Engineer: The target is N-(5'-phosphoribosyl)anthranilate isomerase: MRIRVKICGITRLEDAMAAVQHGADAIGFILWPQSERYISPEEAGRIVKCLPPFVRAVGVYVNPDKSWVEETSATAGLDLLQFHGDESADFCSRFHLPYIKAVRVRDGLDLLQYAQHYAGARGLLLDAYTAGIPGGTGHVFDWKLIPAELPLPWILSGGLHPGNITDAIGQTHLSAIDVSSGVEVAKGIKDVNKISAFMQRVRSCEDVRSS

The starting binder is: VSLSVAPYNKPTPEESAEEAGLTDEEKLQARKARMKRRGATEEEIEEQERIFNRYYENHGEYPFHI

This is the structural model for those sequences.
């Protein structure tokens, strides 16, 4: 089964094209001005116009005003909205585009309750990011805490990189992945070698699953 | 929505590399210092800090990964 991959935090045309060339299914644009990976909707739109067919353009927001979403999604030509803040299900449903809802994954989170609350979403993005203590060991997000069945499709996100993606795929039944900093040289600047390594590992895991 | 902070808050590649080993609290201080050096007003800096702190209150982490 094909694992779908979004490369997020794109700010340059060359990085978008590198991601697509290496098999990314979606490109993410951070339309939250407070982000250090922010891209203007006009520049995102210039990139989107260069994408080949079937590559999704995803806009990422954190607690936006309704007008901001309407104006920026139209300007950039987005296909999908990602709400990464505290947005209510009612707010997320007010737009003409489909959306995914990000949730912070931690012990004690009731993912079934979240999936029911956001039943109108196209999926949940499970944000497993932890700002770890530098040099920390033995503290690993336990991907086994993800329920075997959710009533929504879900995307694994947070802290993924070429060094851990094989383990993440091996320990879960994920069919979708989101990666940002794990394939960067600097915030908002991708490293083509890391993108290549990441995608090669994902595709190798697909071949094993298929055999 | 405040578009005025975007030019002040983005690190250069060099700053990004220097900040990679910092704690999130140190990253927040580095971000505030960067905004001040680039001419952001005290009100703009305080608003950015309030936004980041509100995110932390609700999610248990600062949103530097976004």
């Amino acid at each position: 089964m094909r694992i779908r991959v979004k490369i997020c935090g794109i700010t340059r045309l060359e990085d978008a094209m590198a991601a697509v060339q290496h098999g990314a299914d979606a490109i993410g644009f951070i339309l939250w001005p407070q982000s250090e990976r922010y891209i203007s909707p006009e520049e995102a739109g210039r990139i989107v116009k260069c994408l080949p067919p079937f590559v999704r353009a995803v806009g990422v927001y954190v607690n936006p005003d309704k007008s901001w979403v309407e104006e920026t999604s139209a300007t950039a030509g987005l296909d999908l909205l990602q709400f990464h803040g505290d947005e209510s299900a009612d707010f997320c449903s007010r737009f003409h585009l489909p959306y995914i809802k990000a949730v912070r994954v931690r012990d004690g989170l009731d993912l079934l309750q979240y999936a029911q609350h956001y039943a109108g979403a196209r999926g949940l993005l499970l944000d497993a990011y932890t700002a770890g203590i530098p040099g920390g060991t033995g503290h690993v997000f336990d991907w086994k805490l993800i329920p075997a069945e959710l009533p929504l499709p879900w995307i694994l996100s947070g802290g993924l990189h070429p060094g851990n993606i094989t383990d993440a795929i091996g320990q879960t039944h994920l069919s979708a992945i989101d990666v940002s900093s794990g394939v960067e040289v600097a915030k908002g600047i991708k490293d083509v070698n890391k993108i290549s390594a990441f995608m090669q590992r994902v595709r190798s895991c697909e071949d094993v699953r298929s055999s | 929505v405040s578009l005025s902070v975007a030019p002040y808050n983005k690190p250069t590649p060099e700053e990004s590399a220097e900040e990679a080993g910092l704690t999130d609290e140190e990253k927040l201080q580095a971000r505030k210092a960067r905004m001040k050096r680039r001419g952001a007003t005290e009100e703009e800096i305080e608003e950015q800090e309030r936004i980041f702190n509100r995110y932390y209150e609700n999610h248990g982490e600062y949103p530097f990964h976004i």

Analyst: Every structure and binding outcome here is a model's prediction, with no laboratory measurement behind it.

Engineer: The first trial makes Ser2Asn, Val5Ile and Tyr8Leu in the binder. Val5, in the first helix, grazes target Pro33 and Gln34, and the others have no lasting contact. What happens?

Analyst: It ranks better and becomes the parent sequence. Ile5 rests against target Pro33, Asn2 brushes it, and Leu8 stays clear. A larger hydrophobic side chain plausibly covers the proline ring better, though the swaps share the credit.

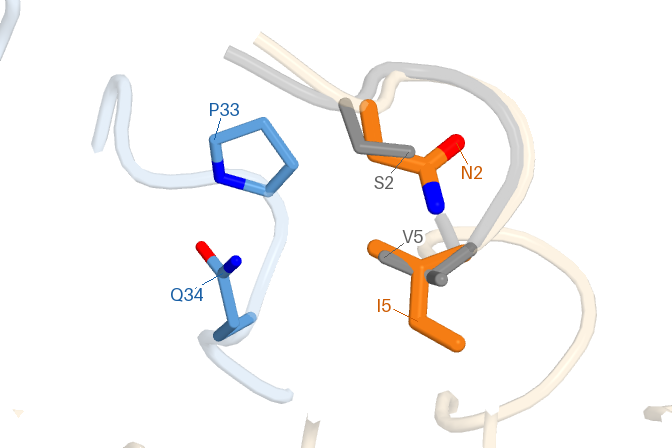
Val5Ile and Ser2Asn near target Pro33 and Gln34, with old side chains gray, new ones orange and target residues blue. Dashes in these pictures mark polar contacts in a single prediction; a bond that most other predictions lack is treated as absent in the text.

Engineer: What about Asn2His with Glu61Tyr? Binder Glu61, in the tail loop, forms a salt bridge with target Arg104 and hydrogen bonds to Thr130 and the Ala131 backbone.

Analyst: The pair is expected to hurt. His2 reaches target Trp68, but binder Val1 loses Pro33 and Trp68. Tyr61 lies against Arg104 and hydrogen bonds to Asp127, which may not repay the lost charge pairing.

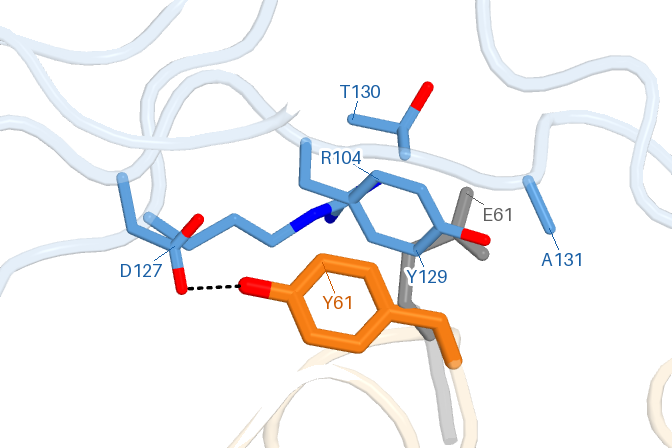
Glu61Tyr with target Arg104, Asp127, Thr130 and Ala131.

Engineer: And Ile66Arg? This C-terminal binder residue nestles against target Ile30, Val62 and His84, while its backbone bonds to Ser35 and Arg37.

Analyst: That is predicted to be severely damaging, and no reliable pose emerges. A long, charged side chain probably cannot settle into this largely hydrophobic pocket.

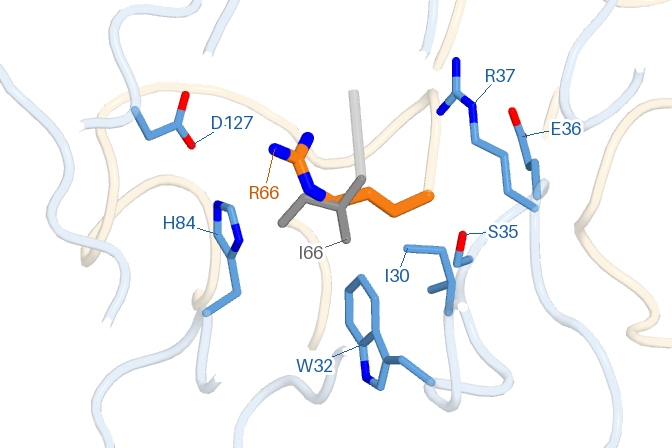
Ile66Arg, overlaid on the earlier pose, with target Ile30, Trp32 and His84.

Engineer: How does Asn2Met do, where the binder's asparagine only brushes target Pro33?

Analyst: It ranks worse. Met2 touches Pro33 just as lightly, and binder Val1 again loses Pro33 and Trp68. A bulkier neighbor may unseat the N-terminus.

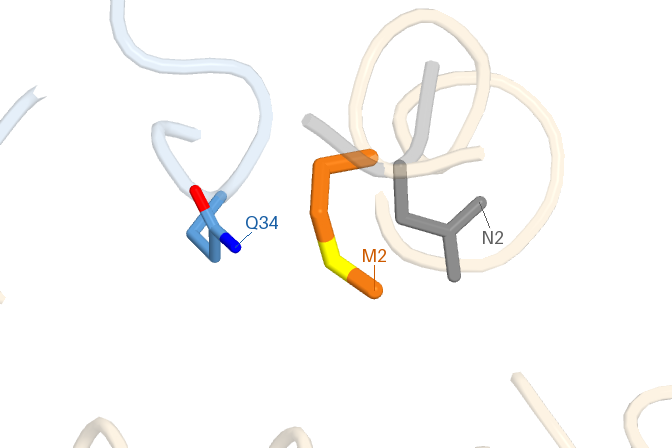
Asn2Met with target Gln34.

Engineer: Pro13, in the binder's second helix, skims target Ala186. What does Pro13Ile do?

Analyst: It is predicted to be tolerated, with no real change, so the parent sequence stays. Ile13 sits more fully on Ala186, but binder Lys10 and Ser16 lose hydrogen bonds to the target backbone, perhaps cancelling the gain.

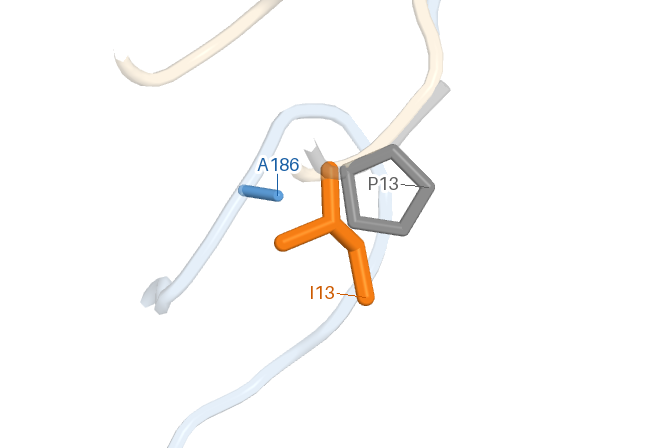
Pro13Ile with target Ala186.

Engineer: Then Gln48Asp, in the binder's fourth helix, where the glutamine lightly touches target Gln34?

Analyst: This variant is predicted to bind more tightly and becomes the parent sequence. Asp48 still only grazes Gln34, so its own contacts don't explain why. The benefit may be indirect: binder Pro11 and Pro13 settle against target Lys187 and Ala186, and binder Glu19 no longer crowds the like-charged target Glu36.

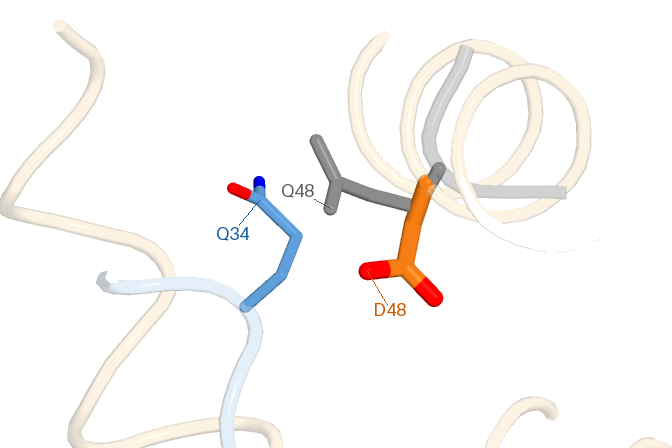
Gln48Asp with target Gln34.

Engineer: Take Asn9Asp, Arg31Gln and Phe64Tyr. Binder Asn9 hydrogen bonds to the target's Pro33 backbone. Arg31, in the third helix, bonds to the Gln34 backbone and pairs with Glu36. Phe64's backbone bonds to Arg37.

Analyst: It ranks far worse. Binder Asp9 and Tyr64 keep only glancing contacts, and Gln31 has none that persists. Aspartate cannot donate a hydrogen bond to a backbone carbonyl, and glutamine cannot form a salt bridge, so several losses probably add up.

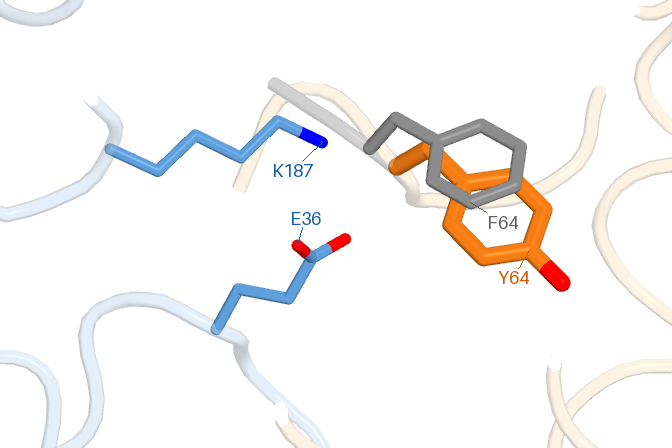
Phe64Tyr with target Glu36 and Lys187.

Engineer: What of Arg31Glu, Glu61Asp and Tyr62Asn? Binder Arg31 and Glu61 pair with target Glu36 and Arg104, while Tyr62 skims Tyr129.

Analyst: A much weaker binder is expected, with no trustworthy pose. Glu31 would face target Glu36 with the same charge, and Asp61 has less reach. Either could contribute.

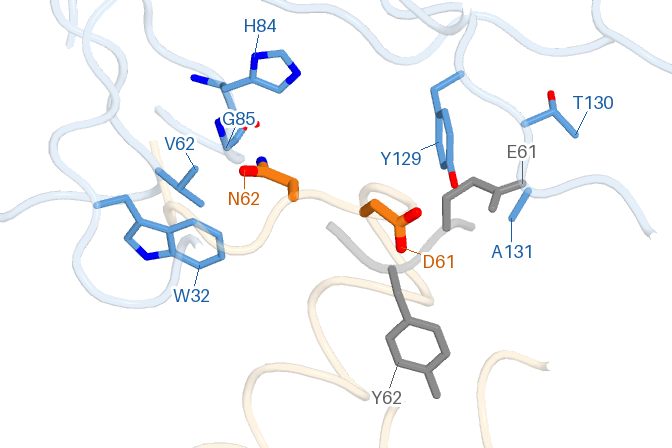
Glu61Asp and Tyr62Asn, overlaid on the earlier pose, with target Tyr129, Thr130 and Ala131.

Engineer: Consider Val1Phe, Pro63Phe and His65Trp. Binder Val1 lies on target Pro33 and Trp68, Pro63 on Trp32, and His65 on Tyr129 with a hydrogen bond to Asp127.

Analyst: These are predicted to be very damaging, and the model cannot place the binder confidently. Larger aromatic rings may overcrowd these sites, particularly along the tail, but no single swap can be blamed.

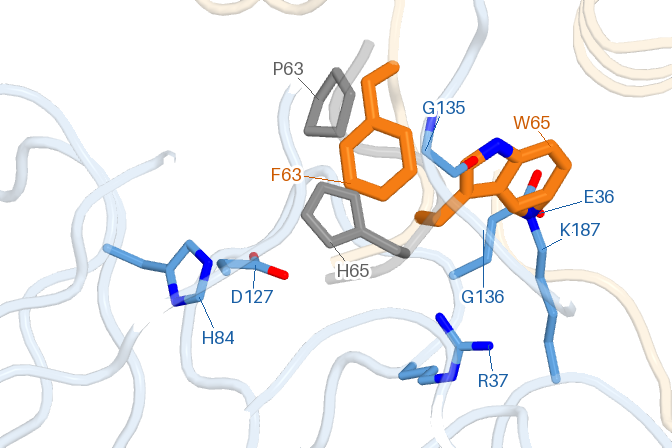
His65Trp and Pro63Phe with target Arg37, His84 and Asp127.

Engineer: How about Ala6Leu, Phe52Tyr and Tyr55Glu? Binder Ala6 touches target Tyr38. In the fourth helix, Phe52 touches Gln34, and Tyr55 leans on Val62 and hydrogen bonds to the His84 backbone.

Analyst: The variant ranks much worse, despite new contacts. Leu6 adds target Pro33, Tyr52 bonds to the Gln34 backbone, and Glu55 touches Trp32 and pairs with Arg104. Losing Tyr55's ring and hydroxyl may outweigh these gains, and binder Ile5 also leaves Pro33.

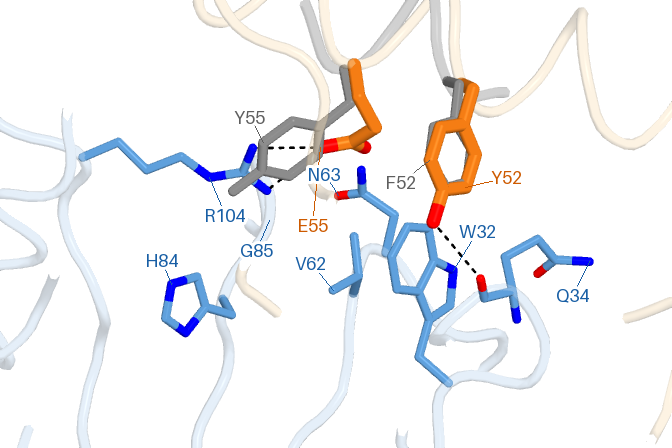
Tyr55Glu and Phe52Tyr with target Gln34, Val62, His84 and Arg104.

Engineer: And Ala6Gly, Tyr55Trp and Pro63Asn, where the binder meets target Tyr38, Val62 and His84, and Trp32, respectively?

Analyst: It is predicted to bind far more weakly, without a dependable pose. Glycine can loosen a helix, tryptophan lacks tyrosine's hydroxyl, and asparagine gives up proline's rigid ring. Any of these could matter.

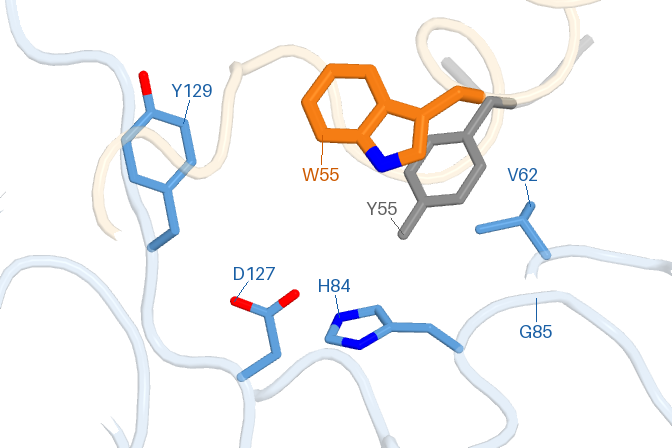
Tyr55Trp, overlaid on the earlier pose, with target Val62, His84 and Gly85.

Engineer: What about Ser16Asp with Asn58Arg? Binder Ser16 touches target Ala186 and bonds to the Lys187 backbone. Asn58, in the fourth helix, hydrogen bonds to Asp86 and, through its backbone, to Arg106.

Analyst: It ranks about level, and neither swap is kept. Asp16 retains the backbone bond and lies against target Lys187. Arg58 forms a salt bridge with Asp86 but loses the Arg106 bond, so the exchanges may balance.

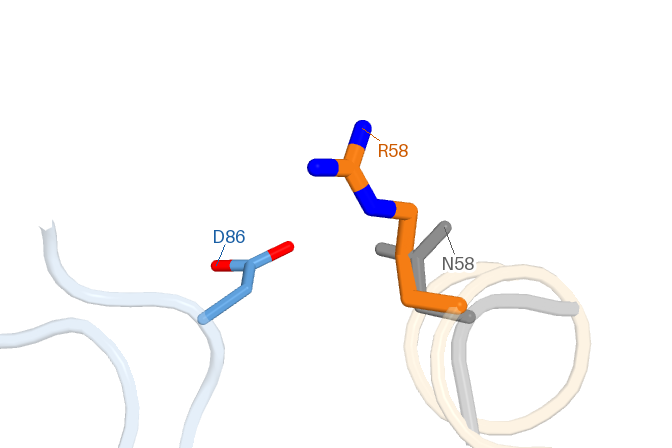
Asn58Arg with target Asp86.

Engineer: Now Asn2Tyr, Asp48Thr and His65Ile. Binder Asn2 and Asp48 graze target Pro33 and Gln34, while His65 engages Asp127 and Tyr129.

Analyst: The set is expected to hurt badly. Tyr2 rests on target Pro33, but binder Val1 again loses its contacts. Thr48 hydrogen bonds to Gln34. Ile65 meets Gly158 and the Arg37 backbone, but its nonpolar side chain leaves Asp127 without that hydrogen bond, a plausible cost.

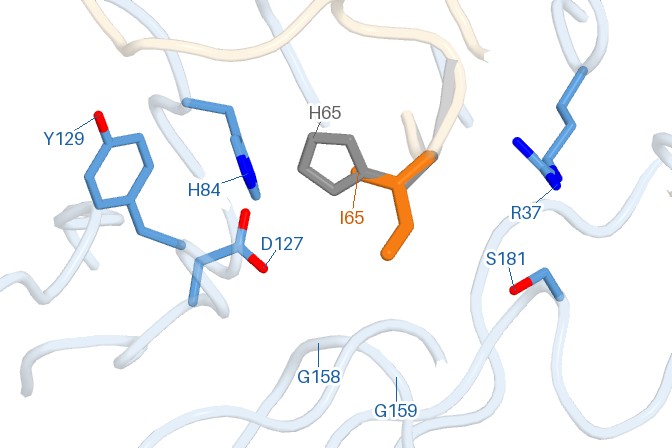
His65Ile with target Arg37, Asp127, Tyr129 and Gly158.

Engineer: What if His65Asn alone replaces that partner of target Asp127 and Tyr129?

Analyst: That is predicted to be tolerated, with essentially no change, and the parent sequence stands. Asn65 preserves both interactions, suggesting that a compact hydrogen bond donor matters more here than the ring.

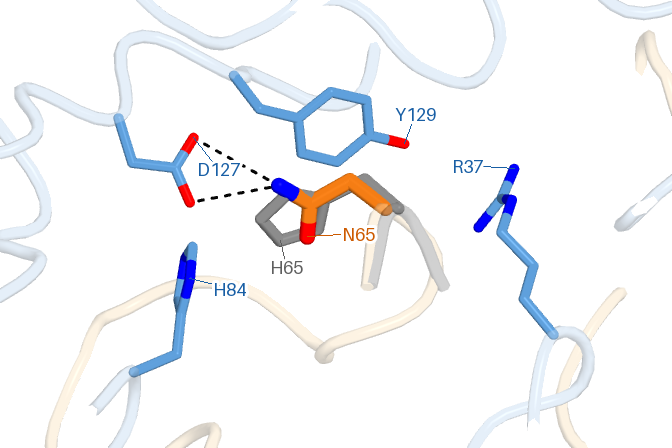
His65Asn with target Asp127 and Tyr129.

Engineer: How do Leu3Pro and Ser16Asp fare together? Binder Leu3, at the start of the first helix, covers target Pro33 and Trp68. Ser16 meets Ala186 and Lys187.

Analyst: They are predicted to be advantageous, and both enter the parent sequence. Pro3 keeps only Trp68, and Asp16 again engages Lys187. Proline suits a helix start and stacks well on tryptophan, while aspartate complements lysine. Neither swap appears alone, so the credit stays shared.

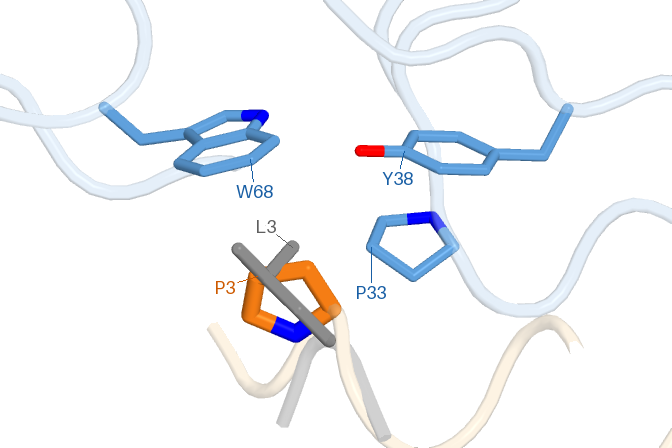
Leu3Pro with target Pro33, Tyr38 and Trp68.

Engineer: Take Arg31Gln, Asn58Tyr and Glu61Ser, whose old side chains bond to target Glu36, Asp86 and Arg104, respectively.

Analyst: This is expected to be a far weaker binder. Gln31 loses steady contact, Tyr58 spreads over target Gly85, Asp86 and Tyr114, and Ser61 hydrogen bonds to Arg104. The lost salt bridges probably outweigh the added surface, and the binder's first helix also sheds contacts.

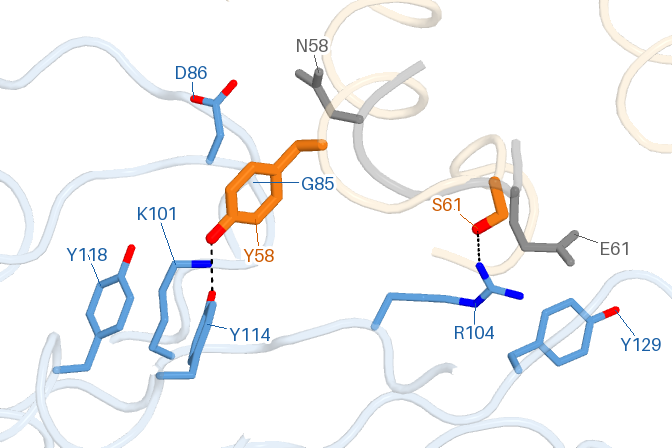
Asn58Tyr and Glu61Ser with target Asp86, Arg104 and Tyr114.

Engineer: And Asn9Asp, Leu22Met and Glu61Asp? Binder Asn9 bonds to the target's Pro33 backbone, Leu22 sits in a loop without lasting contact, and Glu61 spans Arg104, Thr130 and Ala131.

Analyst: It ranks far worse. Neither Asp9 nor Met22 holds a contact. Asp61 keeps the Arg104 salt bridge but loses Thr130 and Ala131, so length may matter alongside charge, though Asp9 could equally be responsible.

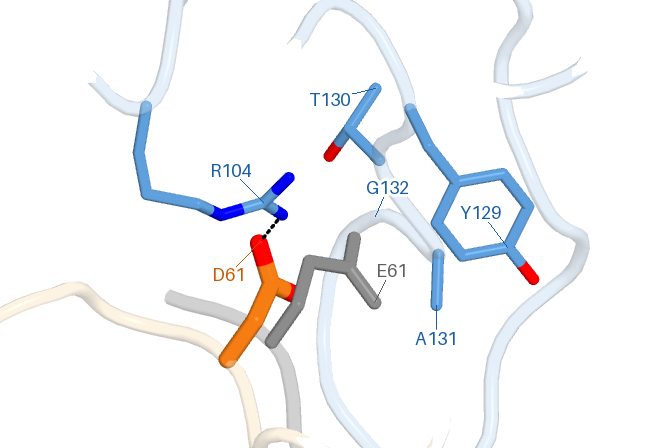
Glu61Asp with target Arg104, Thr130 and Ala131.

Engineer: Which design is best overall?

Analyst: The one carrying Ser2Asn, Leu3Pro, Val5Ile, Tyr8Leu, Ser16Asp and Gln48Asp. It ranks far better than the start, with a confidently predicted interface: VNPSIAPLNKPTPEEDAEEAGLTDEEKLQARKARMKRRGATEEEIEEDERIFNRYYENHGEYPFHI

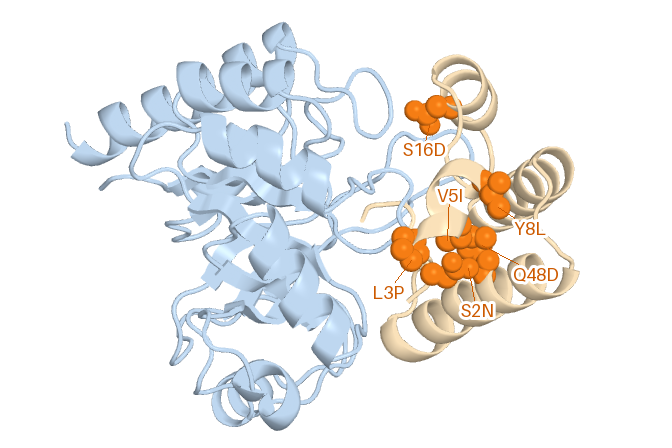
The final complex, with the target pale blue, the binder pale orange and side chains changed from the start as orange spheres.

Engineer: So what does this target want from a binder?

Analyst: The predictions favor a closely fitted tail, with hydrophobic Ile66 against target Ile30, Trp32, Val62 and His84, Pro63 on Trp32, and histidine or asparagine at 65 for Asp127. They favor binder Glu61 opposite target Arg104, Arg31 opposite Glu36, Asn9 bonding to the Pro33 backbone, and Tyr55 on Val62 and His84. Support for most of these comes from combined swaps, so their individual weights are uncertain.

The predicted gains come around that core. They involve compact nonpolar residues at binder positions 3 and 5 against target Trp68 and Pro33, aspartate at 16 beside Lys187, and aspartate at 48. The predictions disfavor arginine in the pocket at 66, bulk at 2, and combinations that trade established salt bridges or hydrogen bonds for extra surface.